The target is Peptidase P60 from Photobacterium, possibly a single domain of the full protein.

Target sequence: MFDGVYRSWKGTPYRYGGSSKKGIDCSAFVQVGYSSVYQKILPRTTLELVKKGKQVKRHTAKEGDLVFFRTGRNSRHVGIYLGNSEFLHASQSKGVIISRLDNPYWKRHFWQIRRLDKY

Starting minibinder: MSRIEKIYERFKEKLKERGLKLDNVFEIAKEVAKEFGFDEDLIEGGGDASTVLEIKSAKTFDEKARLLFEIYEDDFEMAMEELEEEEEEENQ

All structures and outcomes here are predicted by a model, not measured, and real binding may differ.

Round 1 makes the mutation E77D in helix 4 of the binder, where the glutamate only grazes target R108. Predicted affinity is essentially unchanged, so the parent sequence stays. The shorter aspartate keeps both the charge and the marginal contact, which suggests that little depends on reach here.

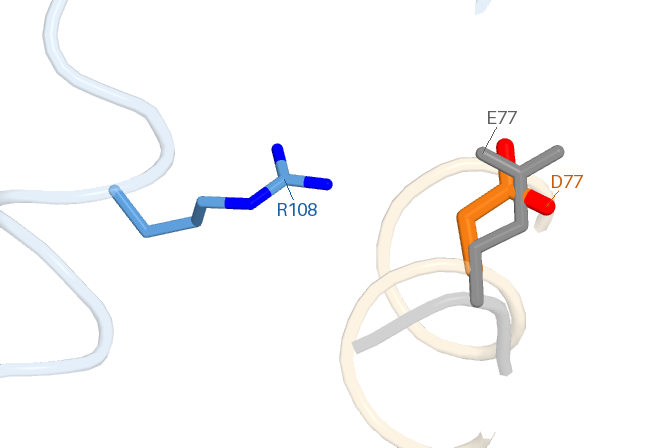
E77D near target R108, with the old side chain in gray, the new one in orange and target residues in blue. The close-ups each come from a single predicted structure, whose polar contacts are dashed; the text follows the consensus of the predictions, so the two can differ.

Round 2 tries L22V in helix 2, at a leucine that rests against target Y16. The variant is predicted to bind about as well as the parent sequence and is not kept. Valine still meets the tyrosine ring, so a smaller hydrophobic side chain seems sufficient.

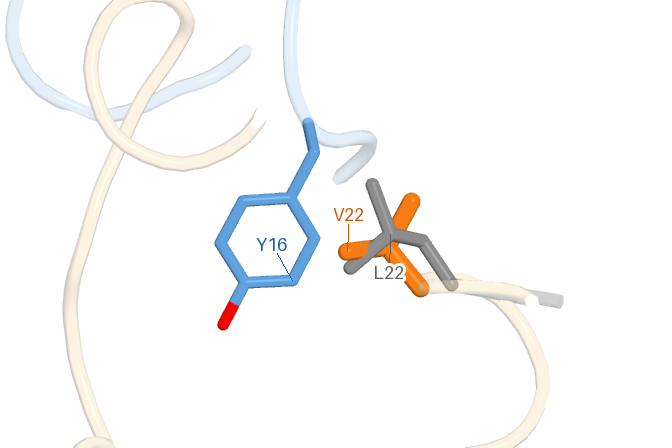
L22V beside target Y16.

Round 3 combines L42I and I71M. Binder L42, in a loop, brushes target Y105, while I71 in helix 4 lies against target S75. The pair is expected to hurt and is dropped. I42 remains peripheral, and M71 reaches target Y16 as well as S75, but binder G46 loses its backbone hydrogen bond to S75 and T51 slips off Y16. The methionine may disturb its neighbors, though the two mutations cannot be judged separately.

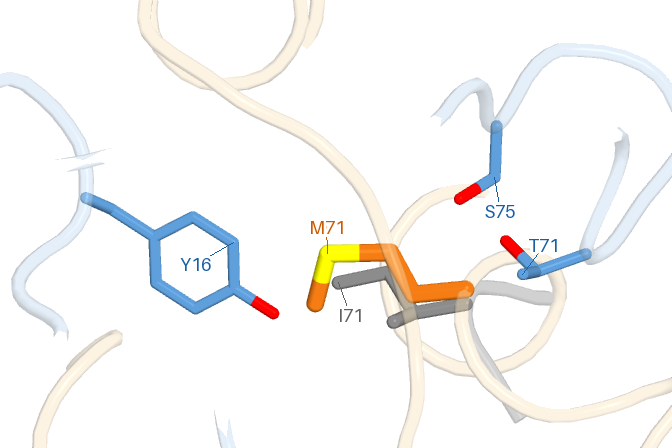
I71M with target Y16, T71 and S75.

In round 4, E81A replaces a helix 4 glutamate that forms a salt bridge with target R108. The result is a poorer predicted binder, and the parent sequence stands. Alanine has no lasting contact with the target, and binder D75 also loses its hydrogen bond to target H109. The charge pair probably helps hold this stretch of helix in place.

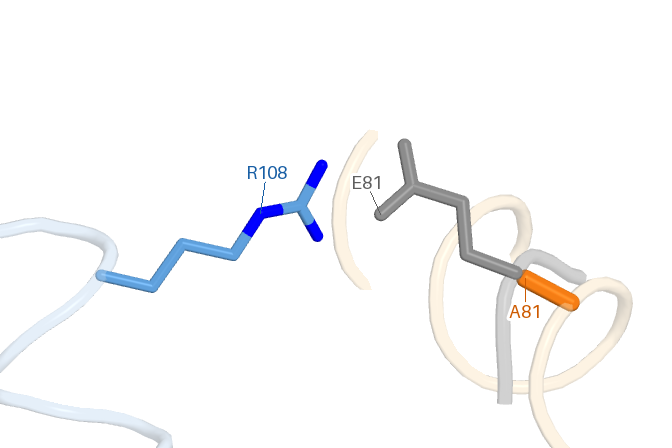
E81A near target R108.

Round 5 introduces L67F in helix 4, where the leucine hardly reaches target N74. Predicted affinity stays about level, and the mutation is left behind. The phenylalanine settles against that asparagine, and binder E70 gains a hydrogen bond to it, but a ring beside a small polar side chain apparently adds little.

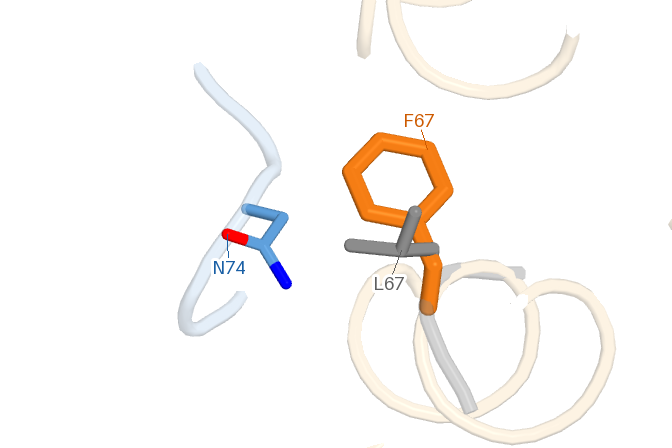
L67F beside target N74.

Round 6 tests G47Y in the loop before helix 3. The glycine's backbone hydrogen-bonds to target Y14 and S75 and to the backbone of R76. Predicted affinity is much lower, so glycine stays. Tyrosine retains the Y14 bond and lies against target Y16, but gives up the bonds to S75 and R76, while binder G46 trades its Y16 bond for one to R76. The loop likely needs glycine's small size and flexibility to fit so closely.

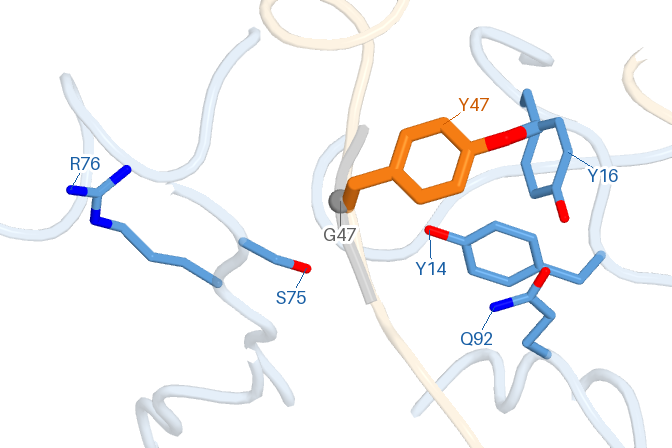
G47Y among target Y14, Y16, S75, R76 and Q92.

Round 7 makes D74N in helix 4, where the aspartate sits against target T71 and G72. This design is predicted to bind better and becomes the parent sequence. Binder N74 still touches T71 and now hydrogen-bonds to the backbone of target R70, with a further backbone-to-backbone bond to T71. Unlike a charged aspartate, an amide can donate a hydrogen bond to a backbone carbonyl, which plausibly explains the gain. It comes despite the loss of the contacts from binder G46 to target S75 and from binder T51 to target Y16.

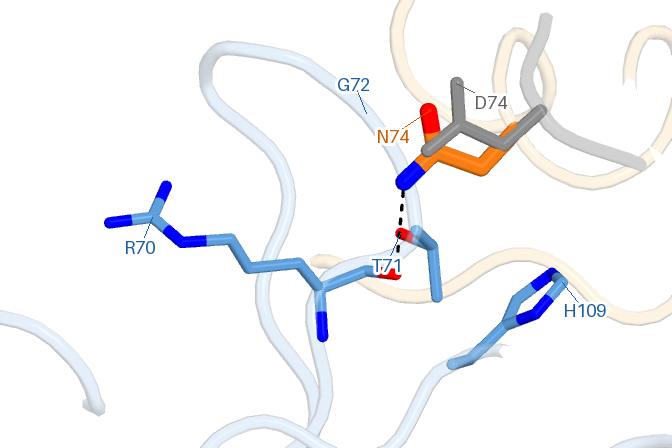
D74N with target R70, T71, G72 and H109.

Round 8 places T51Q in helix 3, at a threonine that now only skims target Y16. The mutation is expected neither to help nor to hurt, and is not adopted. Glutamine leans on Y16 and hydrogen-bonds to the backbone of target N74, while binder S50 leaves target T45. Binder E70 and E73 also form salt bridges with target R73. The contacts do not explain why these additions bring no gain.

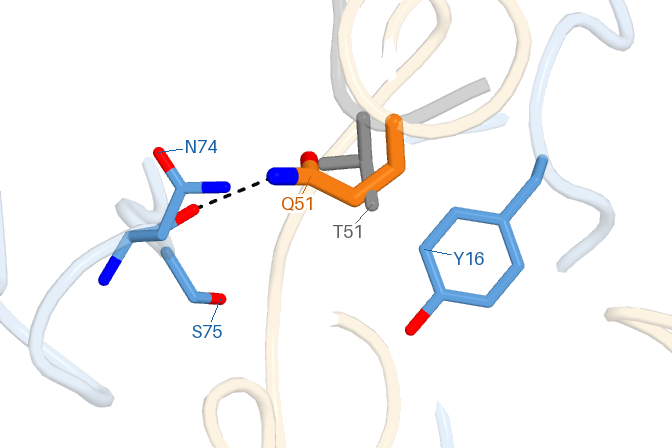
T51Q with target Y16, N74 and S75.

Round 9 pairs E77V with E81W in helix 4. The first glutamate lies at the fringe of target R108, and the second forms the salt bridge with it. The variant is a far poorer predicted binder and is discarded. Neither replacement holds a contact with the target, and binder N74 loses its bond to target R70. Removing the salt bridge probably contributes, as in round 4, but the larger drop cannot be assigned to either mutation alone.

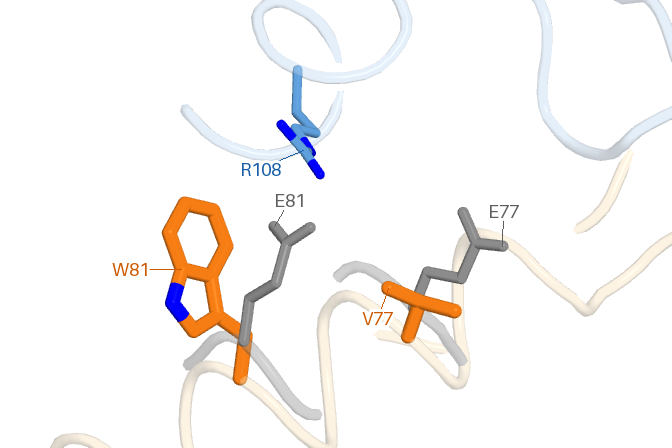
E81W and E77V near target R108.

Round 10 changes two loop residues with L42Y and D48H. Binder L42 has only slight contact with target Y105. D48 nestles against target D25, T45 and T46, hydrogen-bonding to S27 and to both the side chain and backbone of T46. Predicted affinity is sharply lower, and neither mutation is kept. The model cannot place this binder reliably, so there are no new contacts to interpret. D48 has more to lose, but this round does not isolate it.

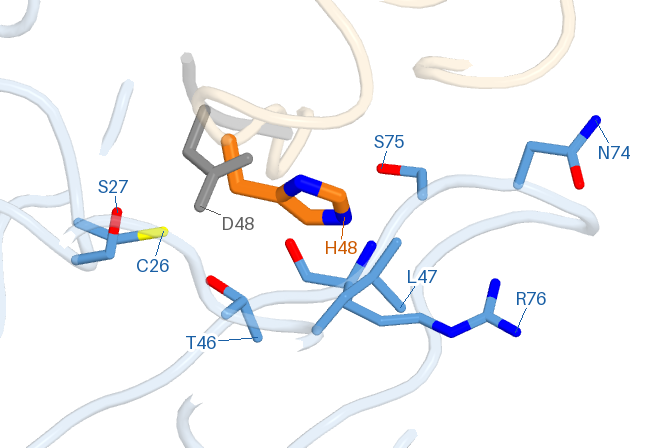
D48H with target C26, S27, T46, L47, N74, S75 and R76.

Round 11 brings together E70Q and E81L in helix 4. In the parent sequence, E70 hydrogen-bonds to target N74 and E81 pairs with target R108. The design is predicted to bind worse and is set aside. Q70 merely brushes the target from G72 to S75, L81 finds no stable partner, and binder N74 loses its bonds to target R70 and T71. The missing salt bridge could account for the decline, leaving the effect of E70Q uncertain.

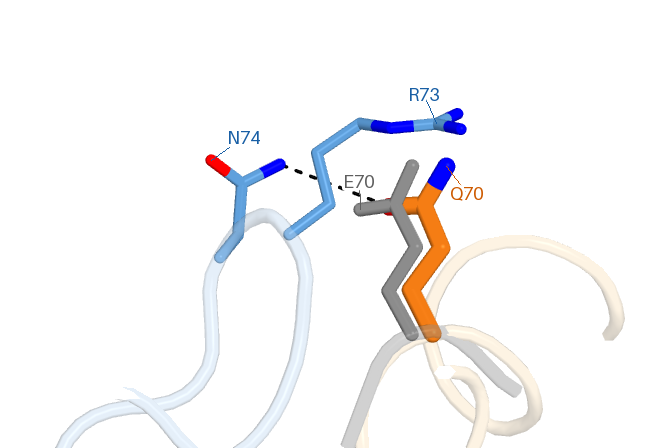
E70Q near target R73 and N74.

Round 12 tries S50E in helix 3, where the serine touches target T45 and L47. There is no appreciable shift in predicted affinity, so the parent sequence is retained. Glutamate keeps the T45 contact, loses L47 and forms no salt bridge of its own. The position seems able to accommodate a longer, charged side chain without benefiting from it.

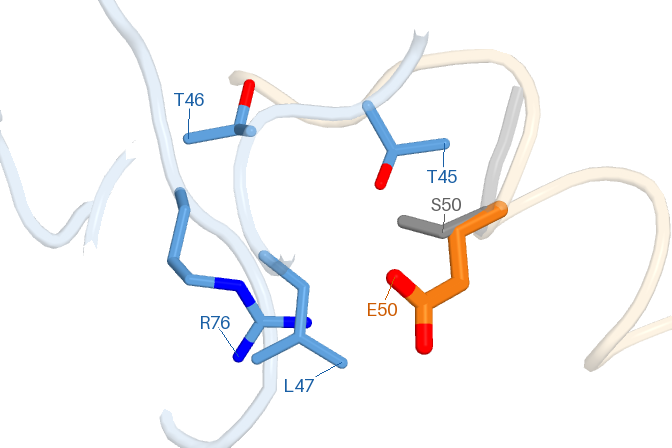
S50E with target T45, T46, L47 and R76.

Round 13 combines E44L and M78N. Loop residue E44 hydrogen-bonds to target S91, Q92 and S93 and lies against Y105 and W106, while M78 in helix 4 contacts target Y105, R108 and H109. Together the mutations are expected to hurt badly, and both are dropped. L44 touches only Y105, and N78 only R108, to which it hydrogen-bonds. Binder N74 again loses its bonds to target R70 and T71. Leucine's inability to reproduce the polar network is a likely cause, although the loss of methionine's packing may matter too.

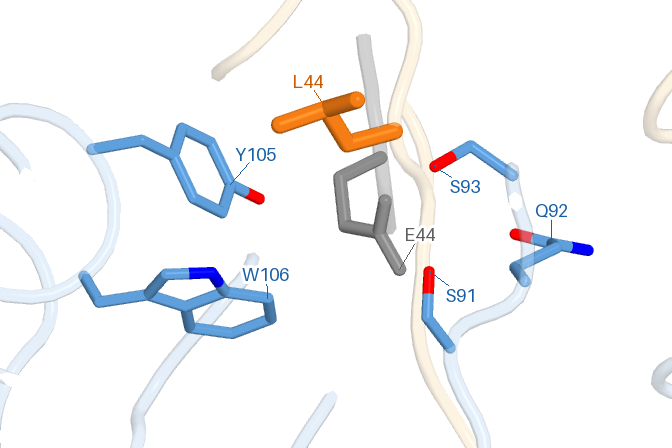
E44L with target S91, Q92, S93, Y105 and W106.

Round 14 makes E70I alone, at the helix 4 glutamate that hydrogen-bonds to target N74. Predicted affinity is lower, and the glutamate stays. Isoleucine rests on target R73 instead, and binder G47 loses its backbone bond to target S75. This polar, positively charged part of the target appears to suit an acid better than a hydrocarbon, which is also consistent with round 11.

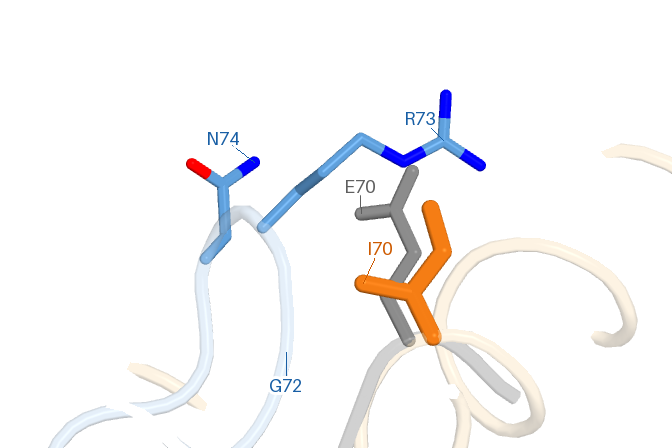
E70I with target G72, R73 and N74.

Round 15 tests D48H by itself, replacing the loop aspartate that bonds to target S27 and T46. This is a much poorer predicted binder and is not carried forward. Once again no reliable bound arrangement emerges, so D48H is enough to produce a drop like that in round 10. A bulky, mostly neutral ring probably cannot substitute for a carboxylate that accepts hydrogen bonds from hydroxyl groups and the backbone.

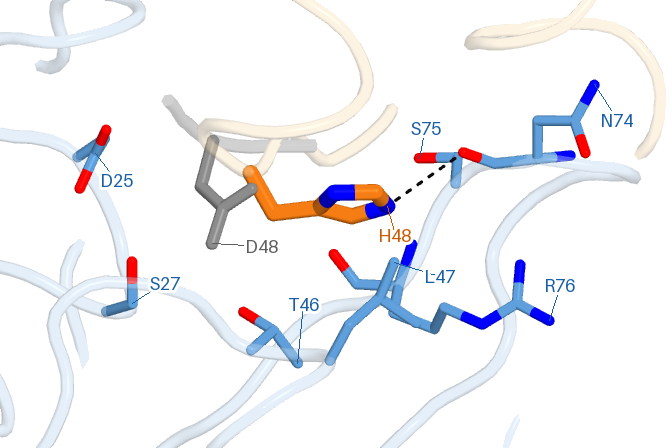
D48H with target D25, S27, T46, L47, N74, S75 and R76.

Round 16 joins L22F, at the helix 2 contact with target Y16, to D48E, at the loop contact with target S27 and T46. Predicted binding is comparable to that of the parent sequence, which remains in place. F22 still lies on Y16, while E48 preserves the aspartate's hydrogen bonds and also touches target C26. Unless the two effects cancel, this suggests that the carboxylate at binder position 48 matters more than its exact reach.

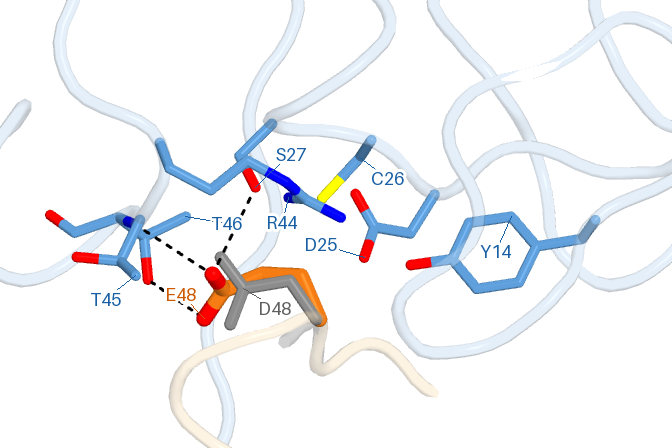
D48E with target Y14, D25, C26, S27, R44, T45 and T46.

Round 17 makes F26Q and E73D. Binder F26 in helix 2 sits against target Q92 and S93, while E73 in helix 4 has only glancing contact with target T71, G72 and R73. Predicted affinity is higher, and both mutations enter the parent sequence. Q26 keeps the Q92 contact and adds a hydrogen bond to S93. Binder D73 lies against target G72, hydrogen-bonds to the backbone of R73 and forms a salt bridge with its side chain. Binder G46 also gains backbone bonds to target S75 and Q92, though E44 and Y72 shed some contacts. Both replacements seem well matched to their polar surroundings, but neither can be credited alone.

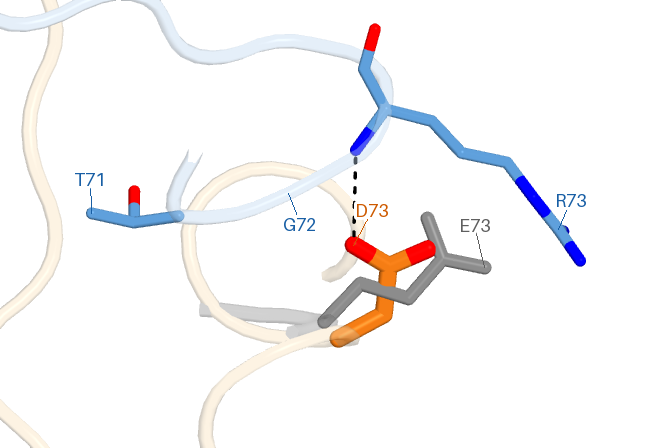
E73D with target T71, G72 and R73.

The best design overall carries F26Q, E73D and D74N. It is predicted to bind better than the starting minibinder, and its interface is modelled with confidence.

Final sequence: MSRIEKIYERFKEKLKERGLKLDNVQEIAKEVAKEFGFDEDLIEGGGDASTVLEIKSAKTFDEKARLLFEIYDNDFEMAMEELEEEEEEENQ

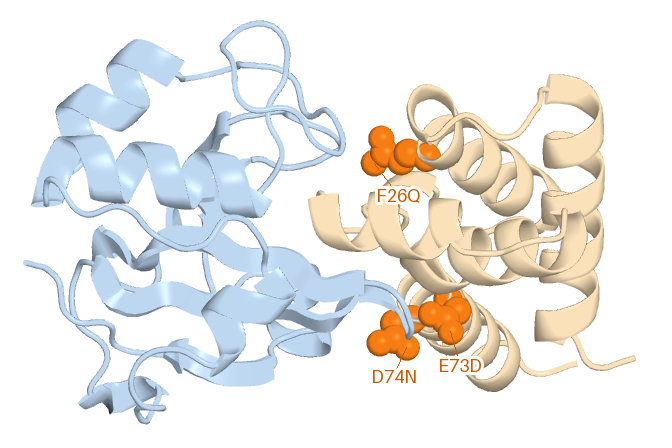
The final complex, with the target in pale blue, the binder in pale orange and the side chains that differ from the start as orange spheres.

For this target, the predictions favor a largely polar interface built around the binder's loop from E44 to D48. Position 47 suits glycine, whose backbone bonds to target Y14, S75 and R76. Position 48 needs a carboxylate facing target S27 and T46, with aspartate or apparently glutamate serving. E44, bonded to target S91 through S93, and M78, against target Y105 and R108, are worth preserving, although they were only changed together.

Along binder helix 4, the predictions favor glutamate at 70 beside target R73 and N74, asparagine at 74 against the backbone of target R70 and T71, and glutamate at 81 opposite target R108. Glutamine at binder position 26 and aspartate at 73 are favored as a pair. Binder position 22 appears to accept hydrophobic side chains of varied size against target Y16, and the single mutations at 50, 51, 67 and 77 make little difference. The changes to avoid are rings at binder positions 47 and 48 and nonpolar replacements for the acids that form hydrogen bonds or salt bridges with the target.